# Reading a minibinder's interface with a Pseudomonas metallopeptidase

Target, a Pseudomonas peptidase M10 metallopeptidase domain-containing protein: MRHAAWANNSASRQPLTLYLVLHNDTSHHGTQELRQDYFAWLIKDLESFTGRYVRLAFIRDVPGLTDFAYQSDDVDETYYAWKNRMDRYVIDNGLERNATTKYLLLTQNRINSKTLGASTDKSYTGIASLETFAIPAHELGHMLGGTHEAAEVI

Starting binder, 68 residues: ISVMEAKNPLEAMEDLVDALASSSGADSARLKAEVEELSREASQSGKSDDQIWIELWRLVLREIAEAR

Computed backbone of the complex, before any changes:
């Protein structure tokens, strides 16, 4: 991220955009339920800490993306397979590729018996189960940390 | 890659402290000490693991934001 249009006349910072990619196995959750009951606390915290408006956008029911086979004992292989799939979708659909935009796969189940979520400090995507409220926030924290662009976002 | 394992909130948060402190100028060792103290106090008060984790998250993000 360099300069956003808001810098012309405004003190407001560019929004932090979080794309929540809903795995097909989460189909019993409504997006309004997730927004209000699951993510509201995280949004408030992030807005307070960053001084940015936080925009949630939902992606669901996309063949080849939301049916990704994430359950595996090989977490590294699975994470990078997911990242490849998410990267391709972002490019093909002209979605944002900048420091204030993150993509998080939300799943009903753990990746495996020991692993609740996965991300890297230098990427803009991760995997988080909905088992507890803490898991998406933990992965988002890693996606927000670890690079100079990420530090500017916070 | 960084993973959230099925482990206690303190371990999960300390992994995150290293990631967040690396780019912000915050003192990772000092933050971990604060996280450990808060975790101990919250556990002694009978808070659930989820409640503890959220308090640790807020402490860390606030400290990281103030360090910049």
């Amino acid at each position: 991220m360099r300069h956003a249009a808001w810098a012309n006349n405004s003190a407001s910072r560019q929004p932090l955009t979080l794309y929540l990619v809903l795995h097909n196995d989460t189909s019993h959750h409504g997006t309004q339920e997730l927004r209000q009951d699951y993510f509201a606390w995280l949004i408030k915290d992030l807005e307070s800490f960053t001084g940015r408006y936080v925009r949630l956008a939902f992606i669901r029911d996309v063949p080849g993306l939301t049916d990704f086979a994430y359950q595996s004992d090989d977490v590294d292989e699975t994470y990078y397979a997911w990242k490849n799939r998410m990267d391709r979708y972002v490019i093909d659909n002209g979605l944002e590729r900048n420091a204030t935009t993150k993509y998080l796969l939300l799943t009903q189940n753990r990746i495996n018996s020991k692993t609740l979520g996965a991300s890297t400090d230098k990427s803009y995507t991760g995997i988080a189960s909905l088992e507890t409220f803490a898991i998406p926030a933990h992965e988002l924290g890693h996606m927000l940390g670890g690079t100079h662009e990420a530090a500017e976002v916070i | 890659i960084s993973v959230m394992e099925a482990k206690n909130p303190l371990e999960a948060m300390e992994d995150l402290v290293d990631a967040l402190a690396s780019s912000s100028g915050a003192d990772s060792a000092r933050l971990k000490a604060e996280v450990e103290e808060l975790s101990r106090e919250a556990s002694q008060s009978g808070k659930s693991d989820d409640q503890i984790w959220i308090e640790l998250w807020r402490l860390v993000l606030r400290e990281i934001a103030e360090a910049r």

The binder's N-terminal strand pairs with the target's strand T115–S119. Binder helix 1 lies by the target's H138, G141 and H142, while helix 3 runs across the target's W41, D45, F49 and A137.

All structures and binding effects here come from computation, not experiment. Each design adds mutations to the working design, the best binder so far, and is compared with it.

## Helix 3 and the aromatic patch

Would a design with D50E and I54L be preferred over the starting binder? Yes, it is predicted to bind far better. In helix 3, D50 rests on the target's T132, whereas the longer E50 reaches F133. Position 54 stays against the target's W41. The binder's W53 also gains contact with target F133, and its W57 a hydrogen bond to target D45. The helix may sit more snugly, though neither mutation can be credited alone. This becomes the working design.

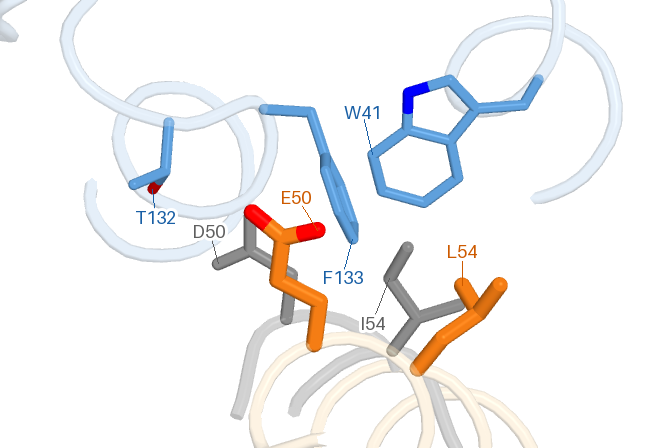
I54L and D50E beside target W41, T132 and F133, with old side chains gray, new ones orange and target residues blue. Throughout, dashed lines are the polar contacts of just the one model drawn; the text goes by what most predictions agree on, which may be fewer bonds.

How does W53L affect the bound state? The modelled complex is greatly destabilised. W53 in helix 3 covers the target's W41, F133, A134 and A137; with leucine, the binder cannot be placed reliably. The smaller side chain probably cannot fill the space over the two alanines. W53 stays.

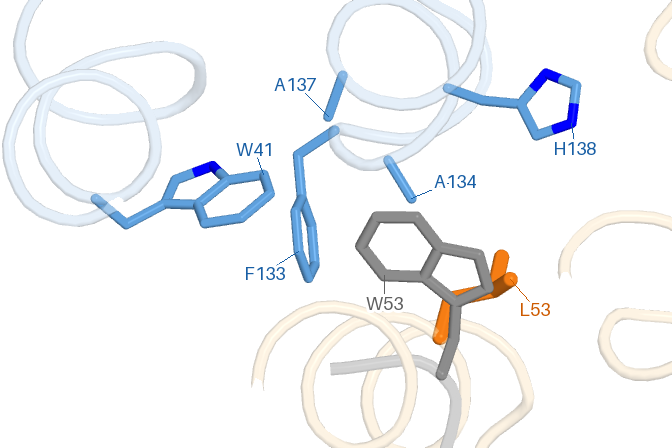
W53L with target W41, F133, A134, A137 and H138.

## The strand and the helices together

What do S2R, M4P, A19L and E50G mean for target engagement? Much weaker engagement is predicted. In the strand, S2 and M4 make only faint contacts in this comparison, while R2 and P4 form backbone hydrogen bonds to the target's S119 and L116. In helix 1, L19 touches the target's D121, H142, G145 and G146 but lacks A19's backbone bond to G146. In helix 3, G50 nearly loses the target's F133. Proline in a strand and glycine in a helix are plausible liabilities, but the effects cannot be separated. None is kept.

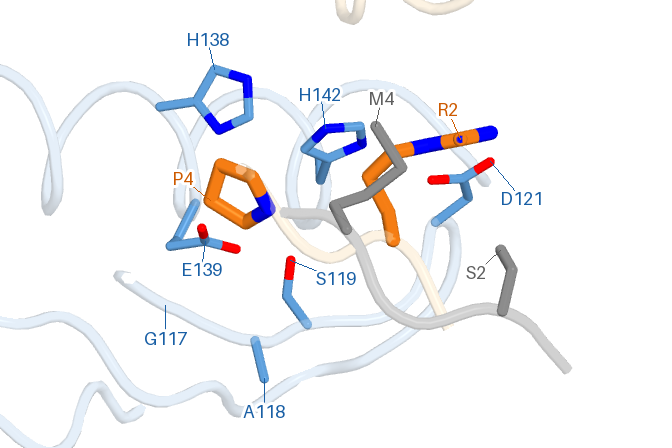
M4P and S2R near target G117, S119, H138 and H142, with the old binder laid onto the new pose.

Where does a design with I1V and R58P land relative to the working design? Far below it in predicted binding. At the N-terminus, I1 touches the target's Y80, and V1 adds D76, Y79 and T120. In helix 3, P58 gives up R58's salt bridge to the target's D45. Proline also lacks the amide hydrogen a helix needs, making it the likelier cause. Both mutations are dropped.

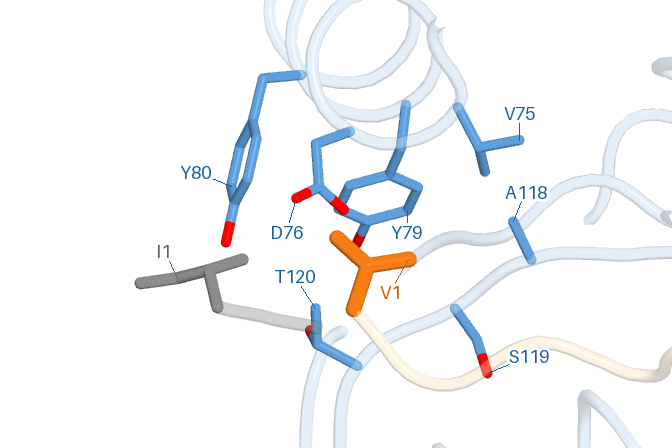
I1V among target D76, Y79, Y80 and T120, with the old binder laid onto the new pose.

## The helices around target F49 and G141

Would I64L be preferred for engaging the target? No; neither design is expected to bind better. Near the end of helix 3, both isomers lie against the target's F49, which seems to accept either hydrophobic shape. I64 stays.

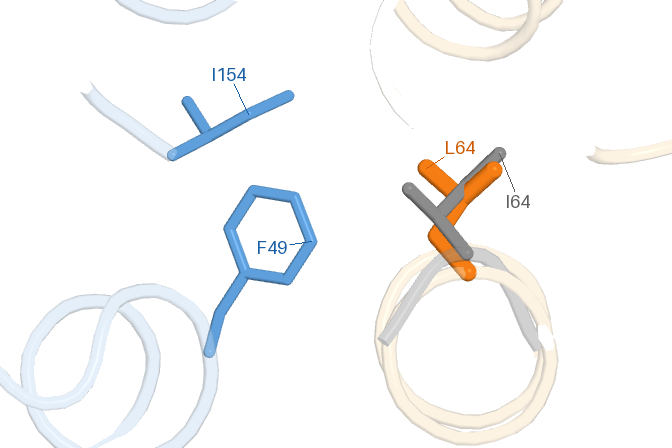
I64L beside target F49 and I154.

What is the impact of E5L, D15N, L16Y and R58Q on the bound state? It is predicted to be strongly destabilised. Beforehand, the strand's E5 grazes the target's K114 and T115. In helix 1, D15 brushes the target's H142 and L16 sits on G141 and H142, while R58 pairs with target D45. The mutant has no dependable placement, so new contacts cannot be read. Extra bulk at 16 and lost charge at 58 are both suspects. All four are discarded.

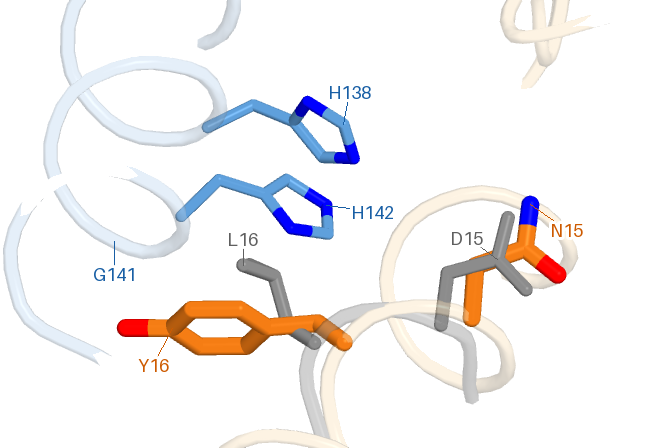
L16Y and D15N near target H138, G141 and H142, with the variant laid onto the earlier design's pose.

What follows from L20F for engagement? The prediction is weaker engagement. L20 in helix 1 only skims the target's F49, G141, G145 and I154, and phenylalanine presses on the last three. The binder's S23 trades its contact with target A151 for a hydrogen bond to the G145 backbone, and its A19 loses the backbone bond to target G146. The ring may nudge the helix out of position. L20 remains.

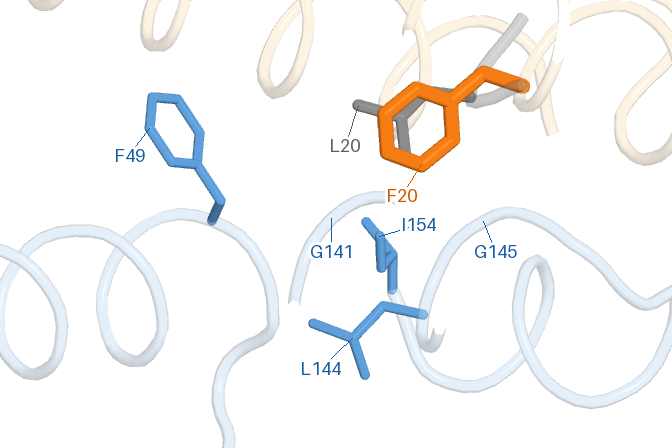
L20F with target F49, G141, G145 and I154.

Where does A65V land against the working design? Its predicted binding falls far below. Late in helix 3, A65 hardly reaches the target's F49, and valine makes fuller contact. Yet the binder's W53 loses target F133, and its W57 and L61 lose their respective hydrogen bond and contact with target D45. Valine branches close to the backbone, suits helices poorly and may shift this one. It is not kept.

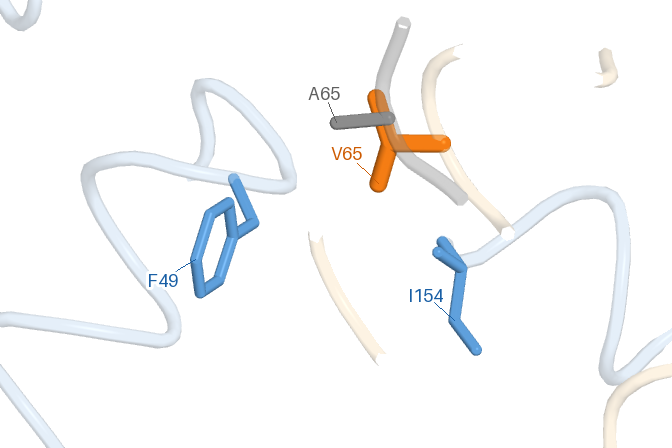
A65V beside target F49 and I154.

Would A65K be preferred over the working design? Yes, it is predicted to bind better. Where alanine offers little, lysine lays its carbon chain on the target's F49 and hydrogen-bonds to the backbone of S48. A flexible, helix-friendly side chain can apparently reach this surface without disturbing its neighbours. A65K joins the working design.

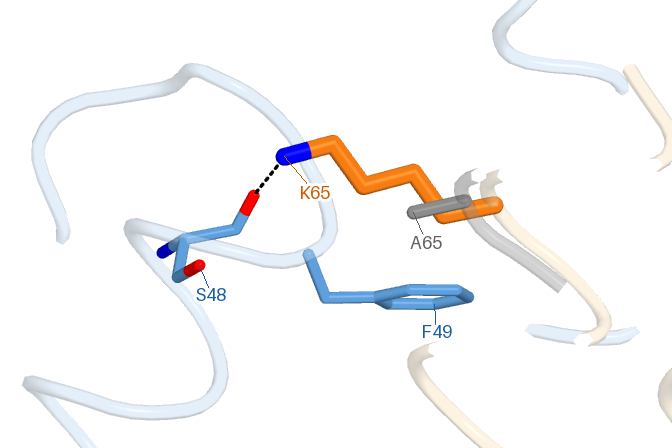
A65K with target S48 and F49.

## The paired strand and its neighbours

How do S2Y and L16I affect the bound state? The computed complex is destabilised. Y2 keeps serine's contacts with the target's S119 and H142, and adds T120 and a hydrogen bond to D121. In helix 1, I16 keeps leucine's contacts with the target's G141 and H142 and adds H138. These gains do not explain the decline, and neither mutation is adopted.

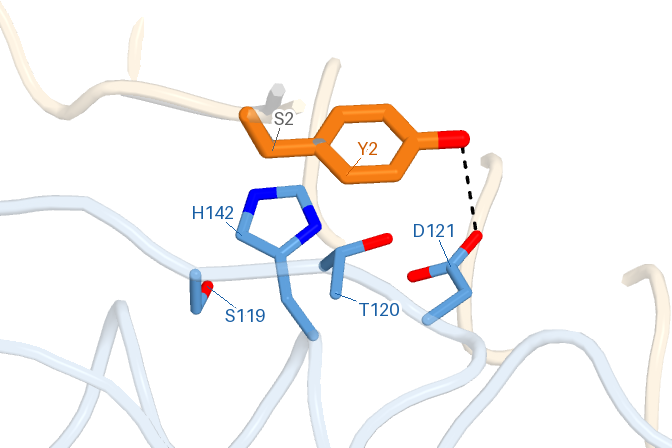
S2Y near target S119, T120, D121 and H142.

What do V3R, A6N, R58F and K65E do to engagement? It is expected to be much weaker. In the strand, R3 keeps valine's contact with the target's T115 and adds V75 and a salt bridge to D76. Just beyond, N6 retains alanine's backbone bond to target K114. In helix 3, however, F58 loses the salt bridge to target D45, and E65 still touches target F49 but loses the bond to S48. The helix losses may outweigh the strand's gain. The working design stands.

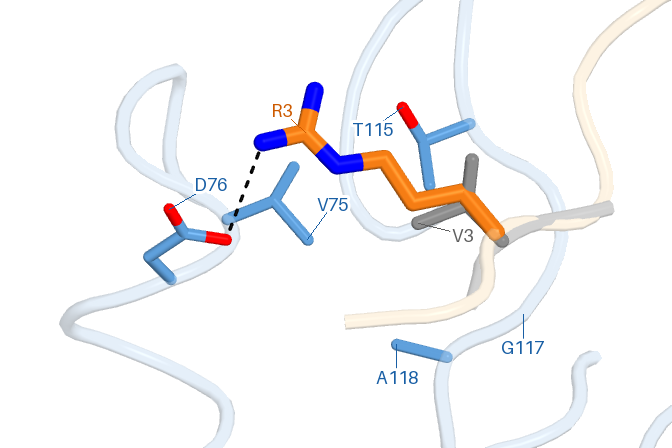
V3R with target V75, D76 and T115.

Where does a design with V3R, M4Y, L10A and A12N land? Above the working design in predicted binding. R3 again adds the target's V75 and a salt bridge to D76, this time with the binder's R58 and K65 in place. Y4 keeps methionine's backbone bonds to the target's L116 and G117 and its contacts with I135 and H138. It trades packing on L116 for A134 and adds a backbone hydrogen bond to E139.

In helix 1, neither L10 nor A10 holds a steady contact. N12 forms a backbone hydrogen bond to the target's H138, which A12 only grazes, and the binder's D15 now bonds to both H138 and H142. Charge pairing and the added hydrogen bonds may explain the gain, but no single mutation is isolated. All four enter the working design.

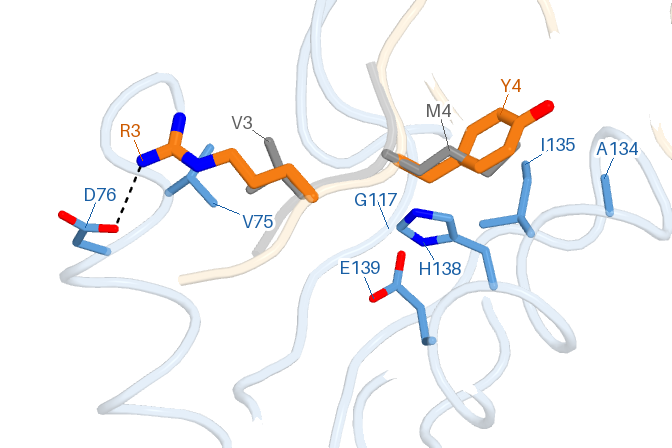
M4Y and V3R among target V75, D76, G117, A134, I135, H138 and E139.

## Helix 1 at the target's histidines

Would D15P be preferred for engaging the target? No; predicted binding is about equal. Proline loses aspartate's hydrogen bonds to the target's H138 and H142, while the binder's W53 regains contact with target W41 and F133. The changes may offset each other, or those bonds may contribute little. D15 stays.

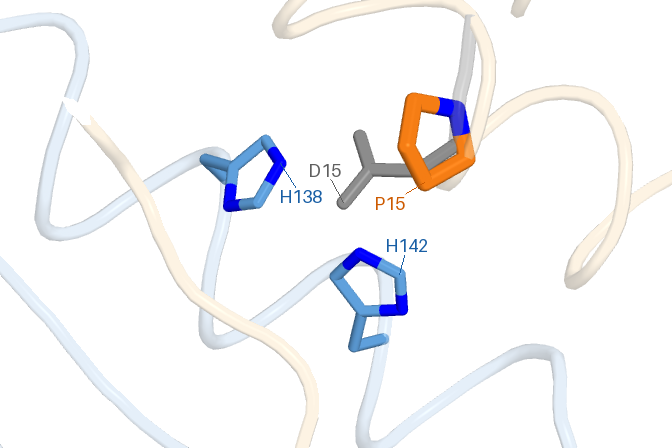
D15P beside target H138 and H142.

What impact does L16Y have on the bound state? The model shows a large destabilisation. L16 nestles against the target's H138, G141 and H142, whereas tyrosine touches only G141. The binder's D15 loses both histidine bonds, and its A19 the bond to target G146. The ring probably pushes helix 1 off this surface, which could also have hurt the earlier design containing L16Y. Leucine is retained.

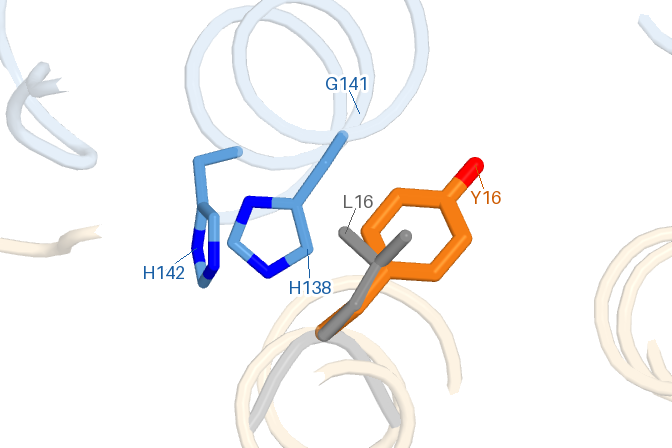
L16Y with target H138, G141 and H142.

## The binder's N-terminus

What does S2A mean for engagement? No real change is predicted. Alanine loses serine's hydrogen bond to the target's H142 but still touches that residue and pairs with the S119 backbone. The hydroxyl therefore seems dispensable. S2 stays.

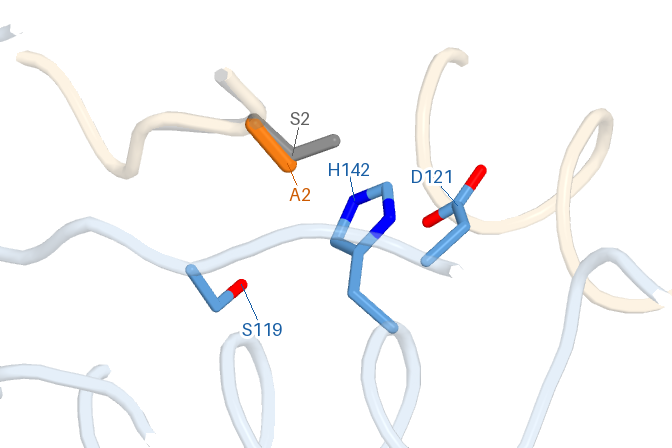
S2A near target S119, D121 and H142.

Where does I1V land on its own? On par with the working design in predicted binding. Valine keeps isoleucine's contacts with the target's D76, Y79 and Y80 and adds A118. This supports blaming proline in the earlier pairing with R58P, although the surrounding binder has since changed. I1 stays.

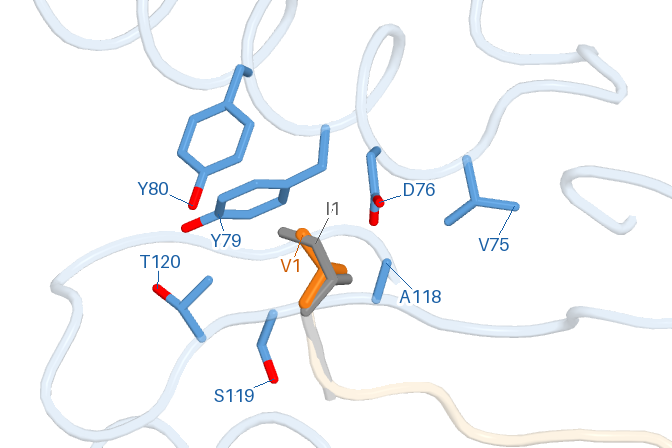
I1V among target D76, Y79, Y80 and A118.

Would I1V and S2A together be preferred? No; the two designs are expected to bind about equally. As in the single mutants, V1 adds the target's A118, and A2 loses the hydrogen bond to H142 while keeping the backbone pairing. The working design is unchanged.

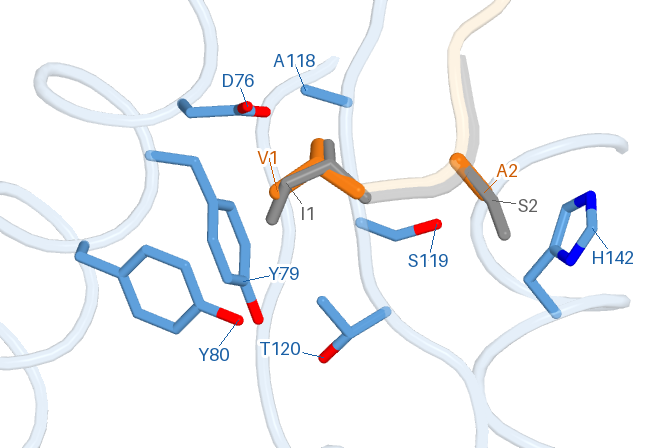
I1V and S2A with target D76, Y79, Y80, A118, S119 and H142.

## What this target wants

The best design overall carries V3R, M4Y, L10A, A12N, D50E, I54L and A65K. It has a confidently modelled interface and is predicted to bind far better than the starting binder.

Final sequence: ISRYEAKNPAENMEDLVDALASSSGADSARLKAEVEELSREASQSGKSDEQIWLELWRLVLREIKEAR

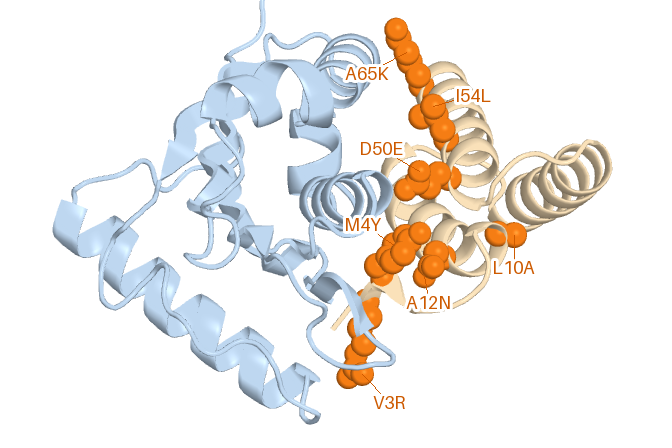
The final complex, with the target pale blue, the binder pale orange and side chains that differ from the start as orange spheres.

The predictions favor a binder strand that pairs with the target's backbone from K114 to S119. Binder position 1 accepts isoleucine or valine, and position 2 serine or alanine. R3, opposite target D76, and Y4, against target A134, I135 and H138, are favored as part of a group. In helix 1, the predictions prefer leucine at 16 and 20, where aromatic rings seem to crowd the surface around target G141.

In helix 3, they favor tryptophan at 53 over the target's alanines, E50 and L54 together near target F133 and W41, and lysine at 65 reaching target S48. Position 64 takes leucine or isoleucine. W57, never varied, spans target W41, L42 and A137. R58 appears worth keeping opposite target D45, since every design replacing it fares far worse, though each carries other mutations too.

The predictions argue against shrinking W53, placing valine at 65, or adding local contacts that cost the helices their hold elsewhere.